Changes at the interface of an antibody Fv and a DUF86 domain protein

The target was a DUF86 domain-containing protein from Planctomycetota.

Target sequence: MQPETRKFLYDVFQACEGLLEFTEGKNLADYKAELLLRSGVERQLMIIGEALSQAEKIDSNISNTISNIRQIVNLRNVIVHGYSTIENETIWGILQEHVPKLHEQVKILLGK

Starting Fv, with heavy and light chains each numbered sequentially: VH: DVQLQESGPSLVKPSQTLSLTCSVTGDSISEGKWSWIRKFPGNRLEYMGYVDEDGDTYYNPSLKSRISITRDTSKNQYYLDLNSVTTEDTATYYCANGHLSYWGQGTLVTVSA VL: DIVLTQSPATLSVTPGNSVSLSCRASQSVEYNLHWYQQKSHESPRLLIKFAWIRHSGIPSRFSGSGSGTDFTLSINSVETEDFGMYFCQQGQNDTVTFGGGTKLEIK

All structures and outcomes here were computed, and no binding was measured experimentally.

1. The first trial made light Q92K/N93E in CDR-L3, where neither Gln92 nor Asn93 had a stable contact with the target. The variant ranked level with the starting design, which remained the reference. Light Lys92 and Glu93 formed no lasting contacts either, so the new charges probably found no partners.

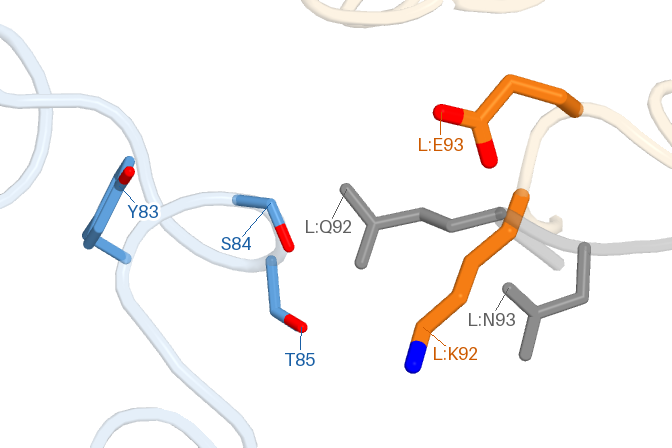
Light Q92K/N93E near target Tyr83, Ser84 and Thr85, with old side chains in gray, new ones in orange and target residues in blue. Throughout, dashed lines are the polar contacts of just the one model drawn; the text counts only contacts that most of the models share.

2. Heavy K33E was combined with light Y31H. Heavy Lys33, in CDR-H1, did not engage the target, while light Tyr31, in CDR-L1, lay against the helical target residues Gln71 and Asn74. The pair scored below the reference and was dropped. Light His31 reached only Asn74, and heavy Glu33 stayed out of contact. The smaller ring may have covered the helix less well, although the charge reversal could have acted indirectly.

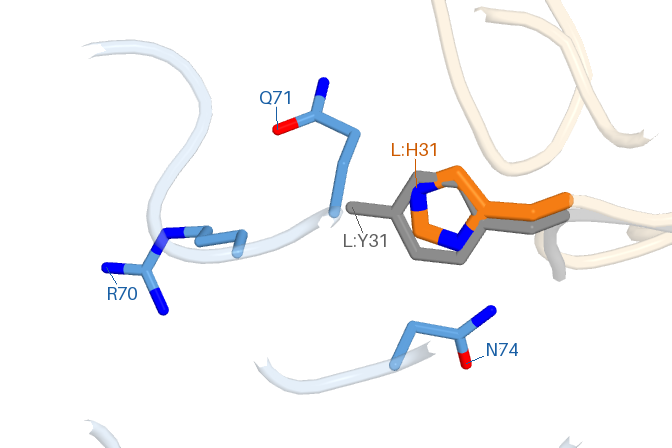
Light Y31H beside target Arg70, Gln71 and Asn74.

3. Light Y31W enlarged the ring that met target Gln71 and Asn74, and heavy N97T replaced a CDR-H3 residue that only grazed target Glu87. This variant ranked worse. Light Trp31 kept Asn74 alone, heavy Thr97 had no stable contact, and the Fv shifted, losing the hydrogen bond from heavy Tyr102 and the packing of light His55 with target Glu89. The bulky indole may have displaced the binder, but the two changes could not be separated.

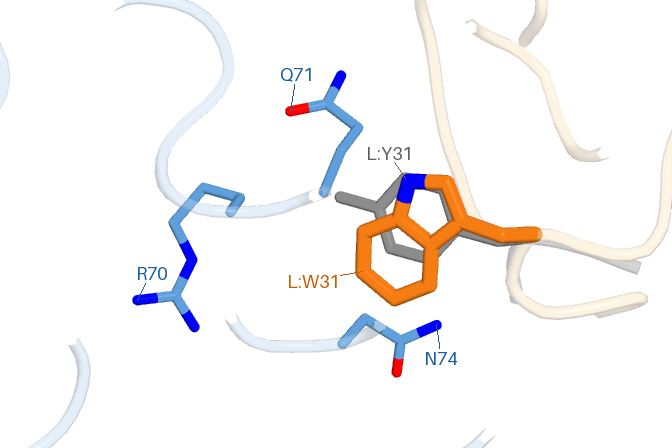
Light Y31W beside target Arg70, Gln71 and Asn74.

4. The next changes were heavy Y102N and light I53F. Heavy Tyr102, in CDR-H3, rested on target Glu89 and hydrogen-bonded to it, and light Ile53, in CDR-L2, fitted against target Thr90 and Ile94. Together they were predicted to destabilize the complex greatly, and no reliable binding mode emerged. Asparagine may have been too short to reach Glu89, or the rigid phenyl ring may have fitted poorly in place of isoleucine.

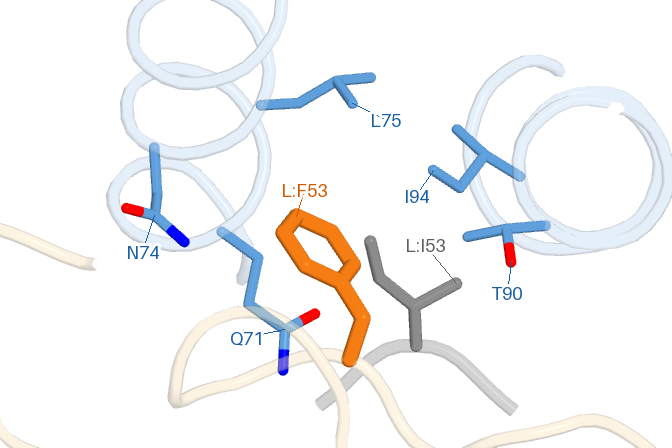
Light I53F with target Gln71, Asn74, Leu75, Thr90 and Ile94.

5. Heavy K33A shortened a side chain that had no regular target partner, while light W52F reduced the CDR-L2 ring lying on target Gln71, Ile72 and His98. The variant scored far below the reference, and its placement on the target was uncertain. The contacts did not reveal which change was responsible.

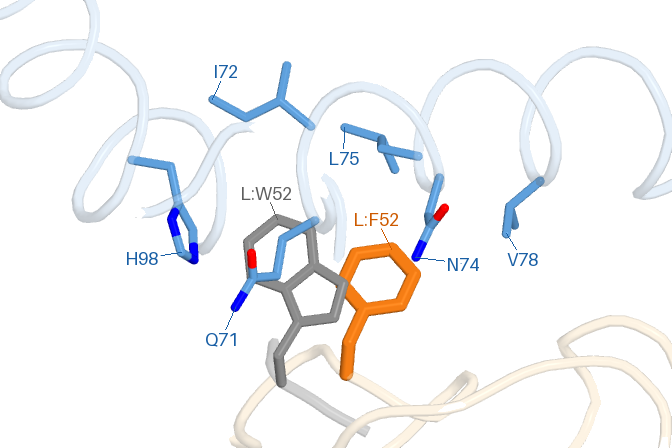
Light W52F with target Gln71, Ile72, Asn74, Leu75, Val78 and His98.

6. This trial joined heavy S101L to light W52R. Heavy Ser101, in CDR-H3, hydrogen-bonded to target Glu87, and light Trp52 covered target Gln71, Ile72 and His98. The result was expected to be a much weaker binder and had no dependable modelled orientation. Leucine could not replace the serine hydroxyl, and arginine put a flexible, charged group where a ring had been. Either could plausibly have caused the loss.

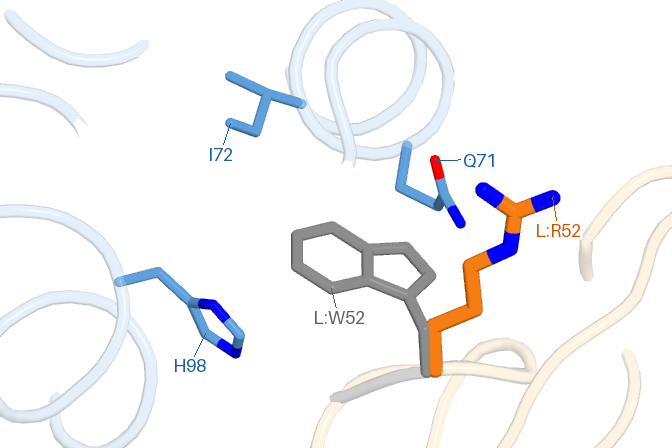
Light W52R, superimposed on the reference pose, with target Gln71, Ile72 and His98.

7. Light W52F/H55W altered two CDR-L2 residues: Trp52, on target Gln71, Ile72 and His98, and His55, against target Glu89. The pair was predicted to stabilize the complex greatly and became the reference. Light Phe52 retained Gln71 and His98 and added a backbone hydrogen bond with the latter, while light Trp55 spanned Glu87 and Glu89. The framework residue light Lys49 gained a salt bridge to target Glu87, and light Ile53 reached target Gly93. A smaller ring at one position and a broader one at the other probably seated the loop more closely. Since W52F had also appeared in trial 5, its effect may have depended on the accompanying change.

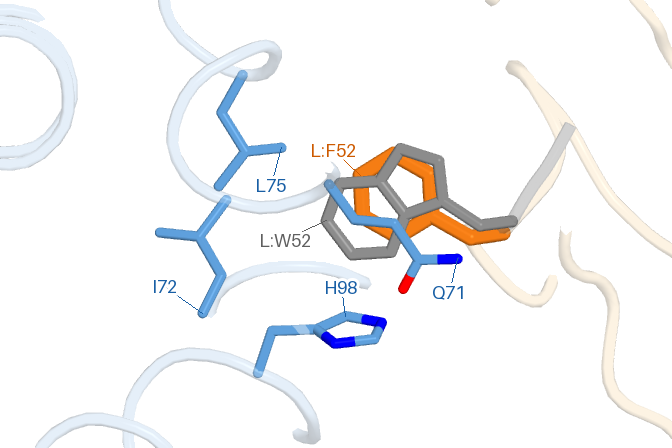
Light W52F with target Gln71, Ile72, Leu75 and His98.

8. On this background, light F52V/R54K replaced the ring touching target Gln71 and His98 and the arginine that formed a salt bridge with target Glu97. The variant ranked much worse and adopted a different pose. Light Val52 now met target Asn74 through packing and a backbone hydrogen bond, and light Lys54 made a backbone hydrogen bond with target Gln71. Keeping a positive charge had not preserved the link to Glu97, perhaps because lysine's reach was shorter or because valine no longer held the loop in place.

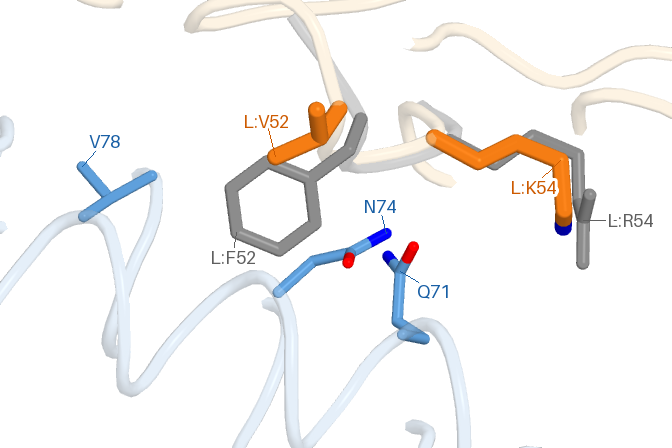
Light F52V/R54K with target Gln71, Asn74 and Val78, the reference binder being superimposed on the variant's pose.

9. Heavy H99K was paired with light F52H. In the reference, heavy His99 of CDR-H3 lay against the target loop at Thr85 and Glu87 and hydrogen-bonded to the Thr85 backbone, while light Phe52 engaged target Gln71 and His98. The changes were expected to hurt binding severely, and the Fv could not be placed with confidence. Lysine offered a charge near Glu87 but may have lacked the shape to fit the loop, and histidine may have been too polar a substitute for phenylalanine.

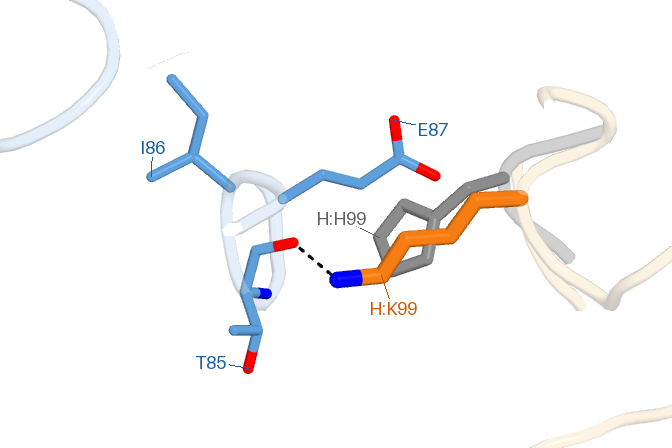
Heavy H99K beside target Thr85, Ile86 and Glu87.

10. Light F52Y/I53T introduced hydroxyl groups at neighbouring positions, where Phe52 contacted target Gln71 and His98 and Ile53 contacted target Thr90, Gly93 and Ile94. The design scored far below the reference, with no well-defined complex. A hydroxyl buried without a hydrogen-bond partner is costly, which could have mattered at either site.

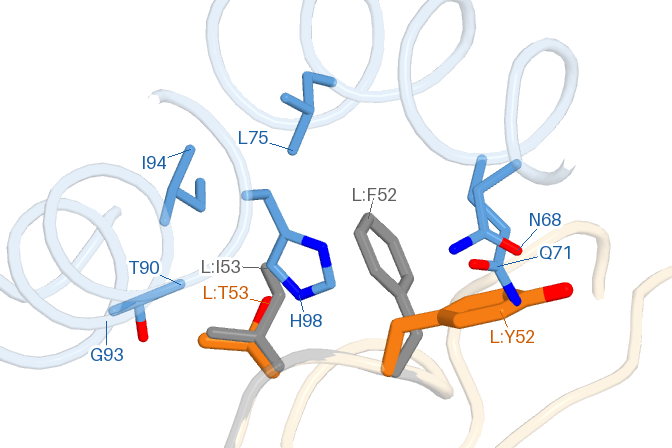
Light F52Y/I53T, superimposed on the reference pose, with target Asn68, Gln71, Leu75, Thr90, Gly93, Ile94 and His98.

11. Heavy Y102R and light I53R placed arginines where a tyrosine had hydrogen-bonded to target Glu89 and an isoleucine had sat on target Thr90, Gly93 and Ile94. A much weaker binder was expected, and its orientation was unresolved. Despite the nearby glutamates, a long, charged side chain was probably ill suited to the largely nonpolar patch under light position 53, though the heavy change may also have contributed.

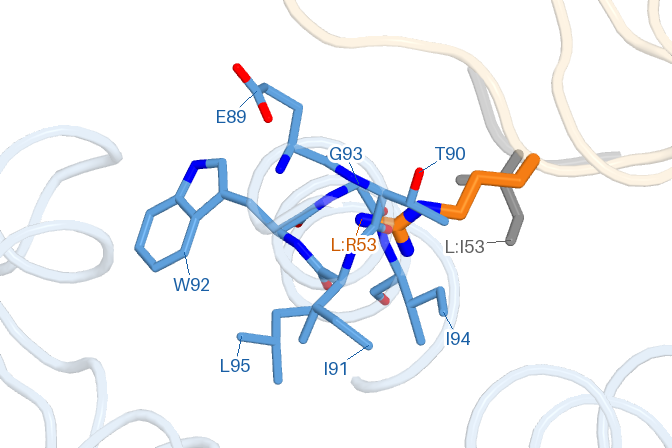
Light I53R, superimposed on the reference pose, with the target stretch from Glu89 to Leu95.

12. Heavy S101R and light F52N replaced the serine bonded to target Glu87 and the ring resting on target Gln71 and His98. The combination ranked much worse and gave no trustworthy structure of the complex. Arginine can pair with glutamate but may have been too large for the serine's site, while asparagine offered little of the ring's nonpolar surface.

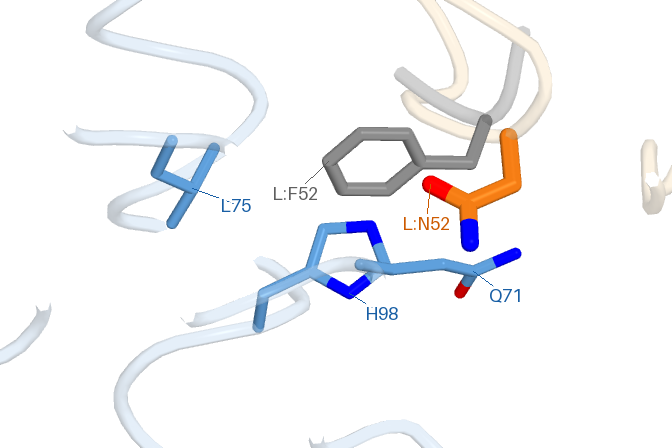
Light F52N, superimposed on the reference pose, with target Gln71, Leu75 and His98.

13. Heavy Y102F removed the hydroxyl from the tyrosine bonded to target Glu89, and light F50Y added one to the CDR-L2 ring against target Val78 and Thr90. These small changes were predicted to destabilize the complex substantially. Heavy Phe102 merely brushed Glu89, whereas light Tyr50 kept both partners and also reached target Ile86. The lost hydrogen bond was a likely cause, although the new hydroxyl may also have been unfavourable among nonpolar neighbours.

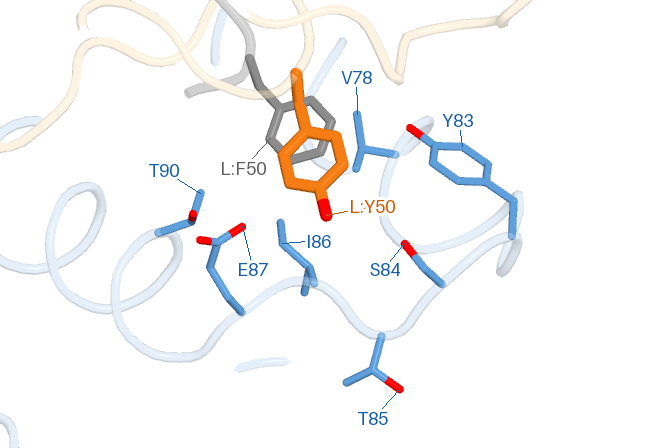
Light F50Y with target Val78, Tyr83, Ser84, Thr85, Ile86, Glu87 and Thr90.

14. Light K49N/F52S shortened both the lysine paired with target Glu87 and the phenylalanine on target Gln71 and His98. The variant scored far below the reference. The pose shifted, with light Asn49 hydrogen-bonding to target Thr90 and light Ser52 to target Asn74. Light Glu30 gained packing and a hydrogen bond with target Tyr83, and light Ile53 gained target Leu75 but lost Gly93, while light Phe50 left target Thr90. The new contacts apparently did not make up for the salt bridge and aromatic packing.

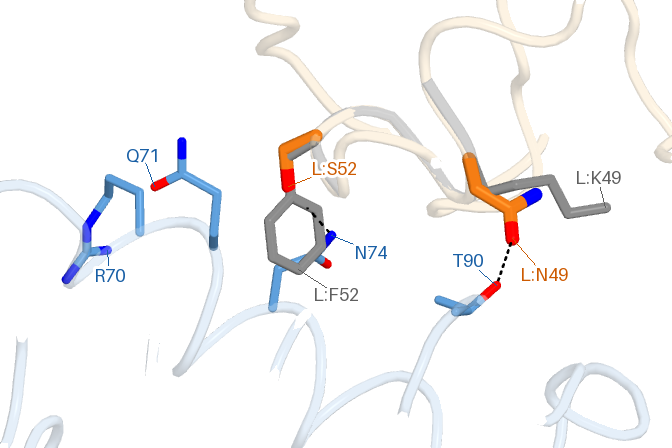
Light K49N/F52S with target Arg70, Gln71, Asn74 and Thr90, the reference binder being superimposed on the variant's pose.

15. Light Y31I/N32M changed CDR-L1, where Tyr31 touched target Gln71 and Asn74 and Asn32 had no stable contact. The pair was expected to help binding and was adopted as the reference. Light Ile31 kept both partners and extended to target Leu75 and Val78, while light Met32 only skimmed Val78. Heavy His99 gained a hydrogen bond to the target Tyr83 backbone and contact with Ser84, and light Phe52 reached target Asn68. A branched aliphatic side chain probably suited the nonpolar part of this helix better than the rings tried at position 31, though methionine's share was not isolated.

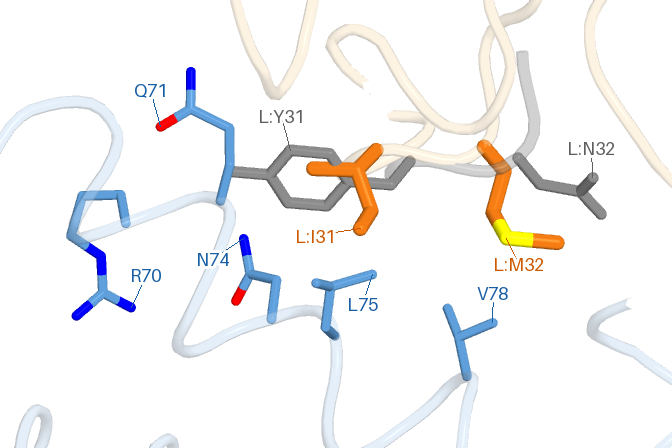
Light Y31I/N32M with target Arg70, Gln71, Asn74, Leu75 and Val78.

The best design carried light Y31I/N32M/W52F/H55W and an unchanged heavy chain. It ranked far better than the start, and its interface was predicted with confidence.

Final sequence: VH: DVQLQESGPSLVKPSQTLSLTCSVTGDSISEGKWSWIRKFPGNRLEYMGYVDEDGDTYYNPSLKSRISITRDTSKNQYYLDLNSVTTEDTATYYCANGHLSYWGQGTLVTVSA VL: DIVLTQSPATLSVTPGNSVSLSCRASQSVEIMLHWYQQKSHESPRLLIKFAFIRWSGIPSRFSGSGSGTDFTLSINSVETEDFGMYFCQQGQNDTVTFGGGTKLEIK

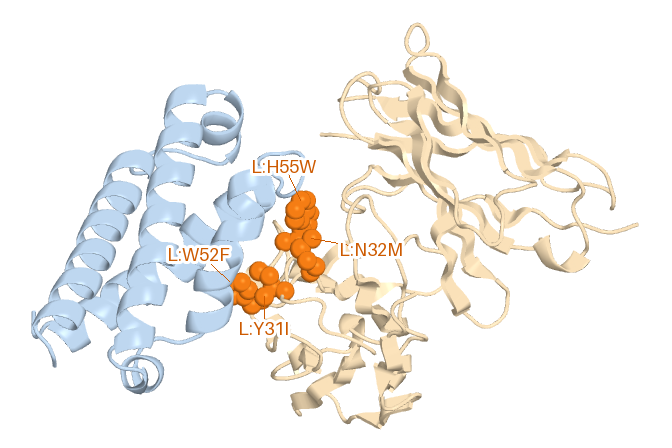
The final complex, with the target in pale blue, the binder in pale orange and side chains that differ from the start as orange spheres.

Against the target's helices, the predictions favoured nonpolar light-chain residues: a branched Ile31 on Leu75 and Val78, Phe50 on Val78, Ile86 and Thr90, Phe52 among Gln71, Ile72, Leu75 and His98, and Ile53 on Thr90, Gly93 and Ile94. The target's glutamates were best served by light Lys49 and heavy Ser101 at Glu87, the heavy Tyr102 hydroxyl at Glu89, the broad light Trp55 ring across both, and light Arg54 at Glu97. The target loop from Tyr83 to Thr85 offered backbone hydrogen bonds to heavy His99 and, in the final model, to light Gln92 and Asn93.

Because the changes came in pairs, the preferences at single positions remained inferences. The predictions argued against small or polar replacements for light Phe52, polar or bulky ones for light Ile53, histidine or tryptophan at light position 31, and giving up the established partners of the target's glutamates, even for a positively charged side chain.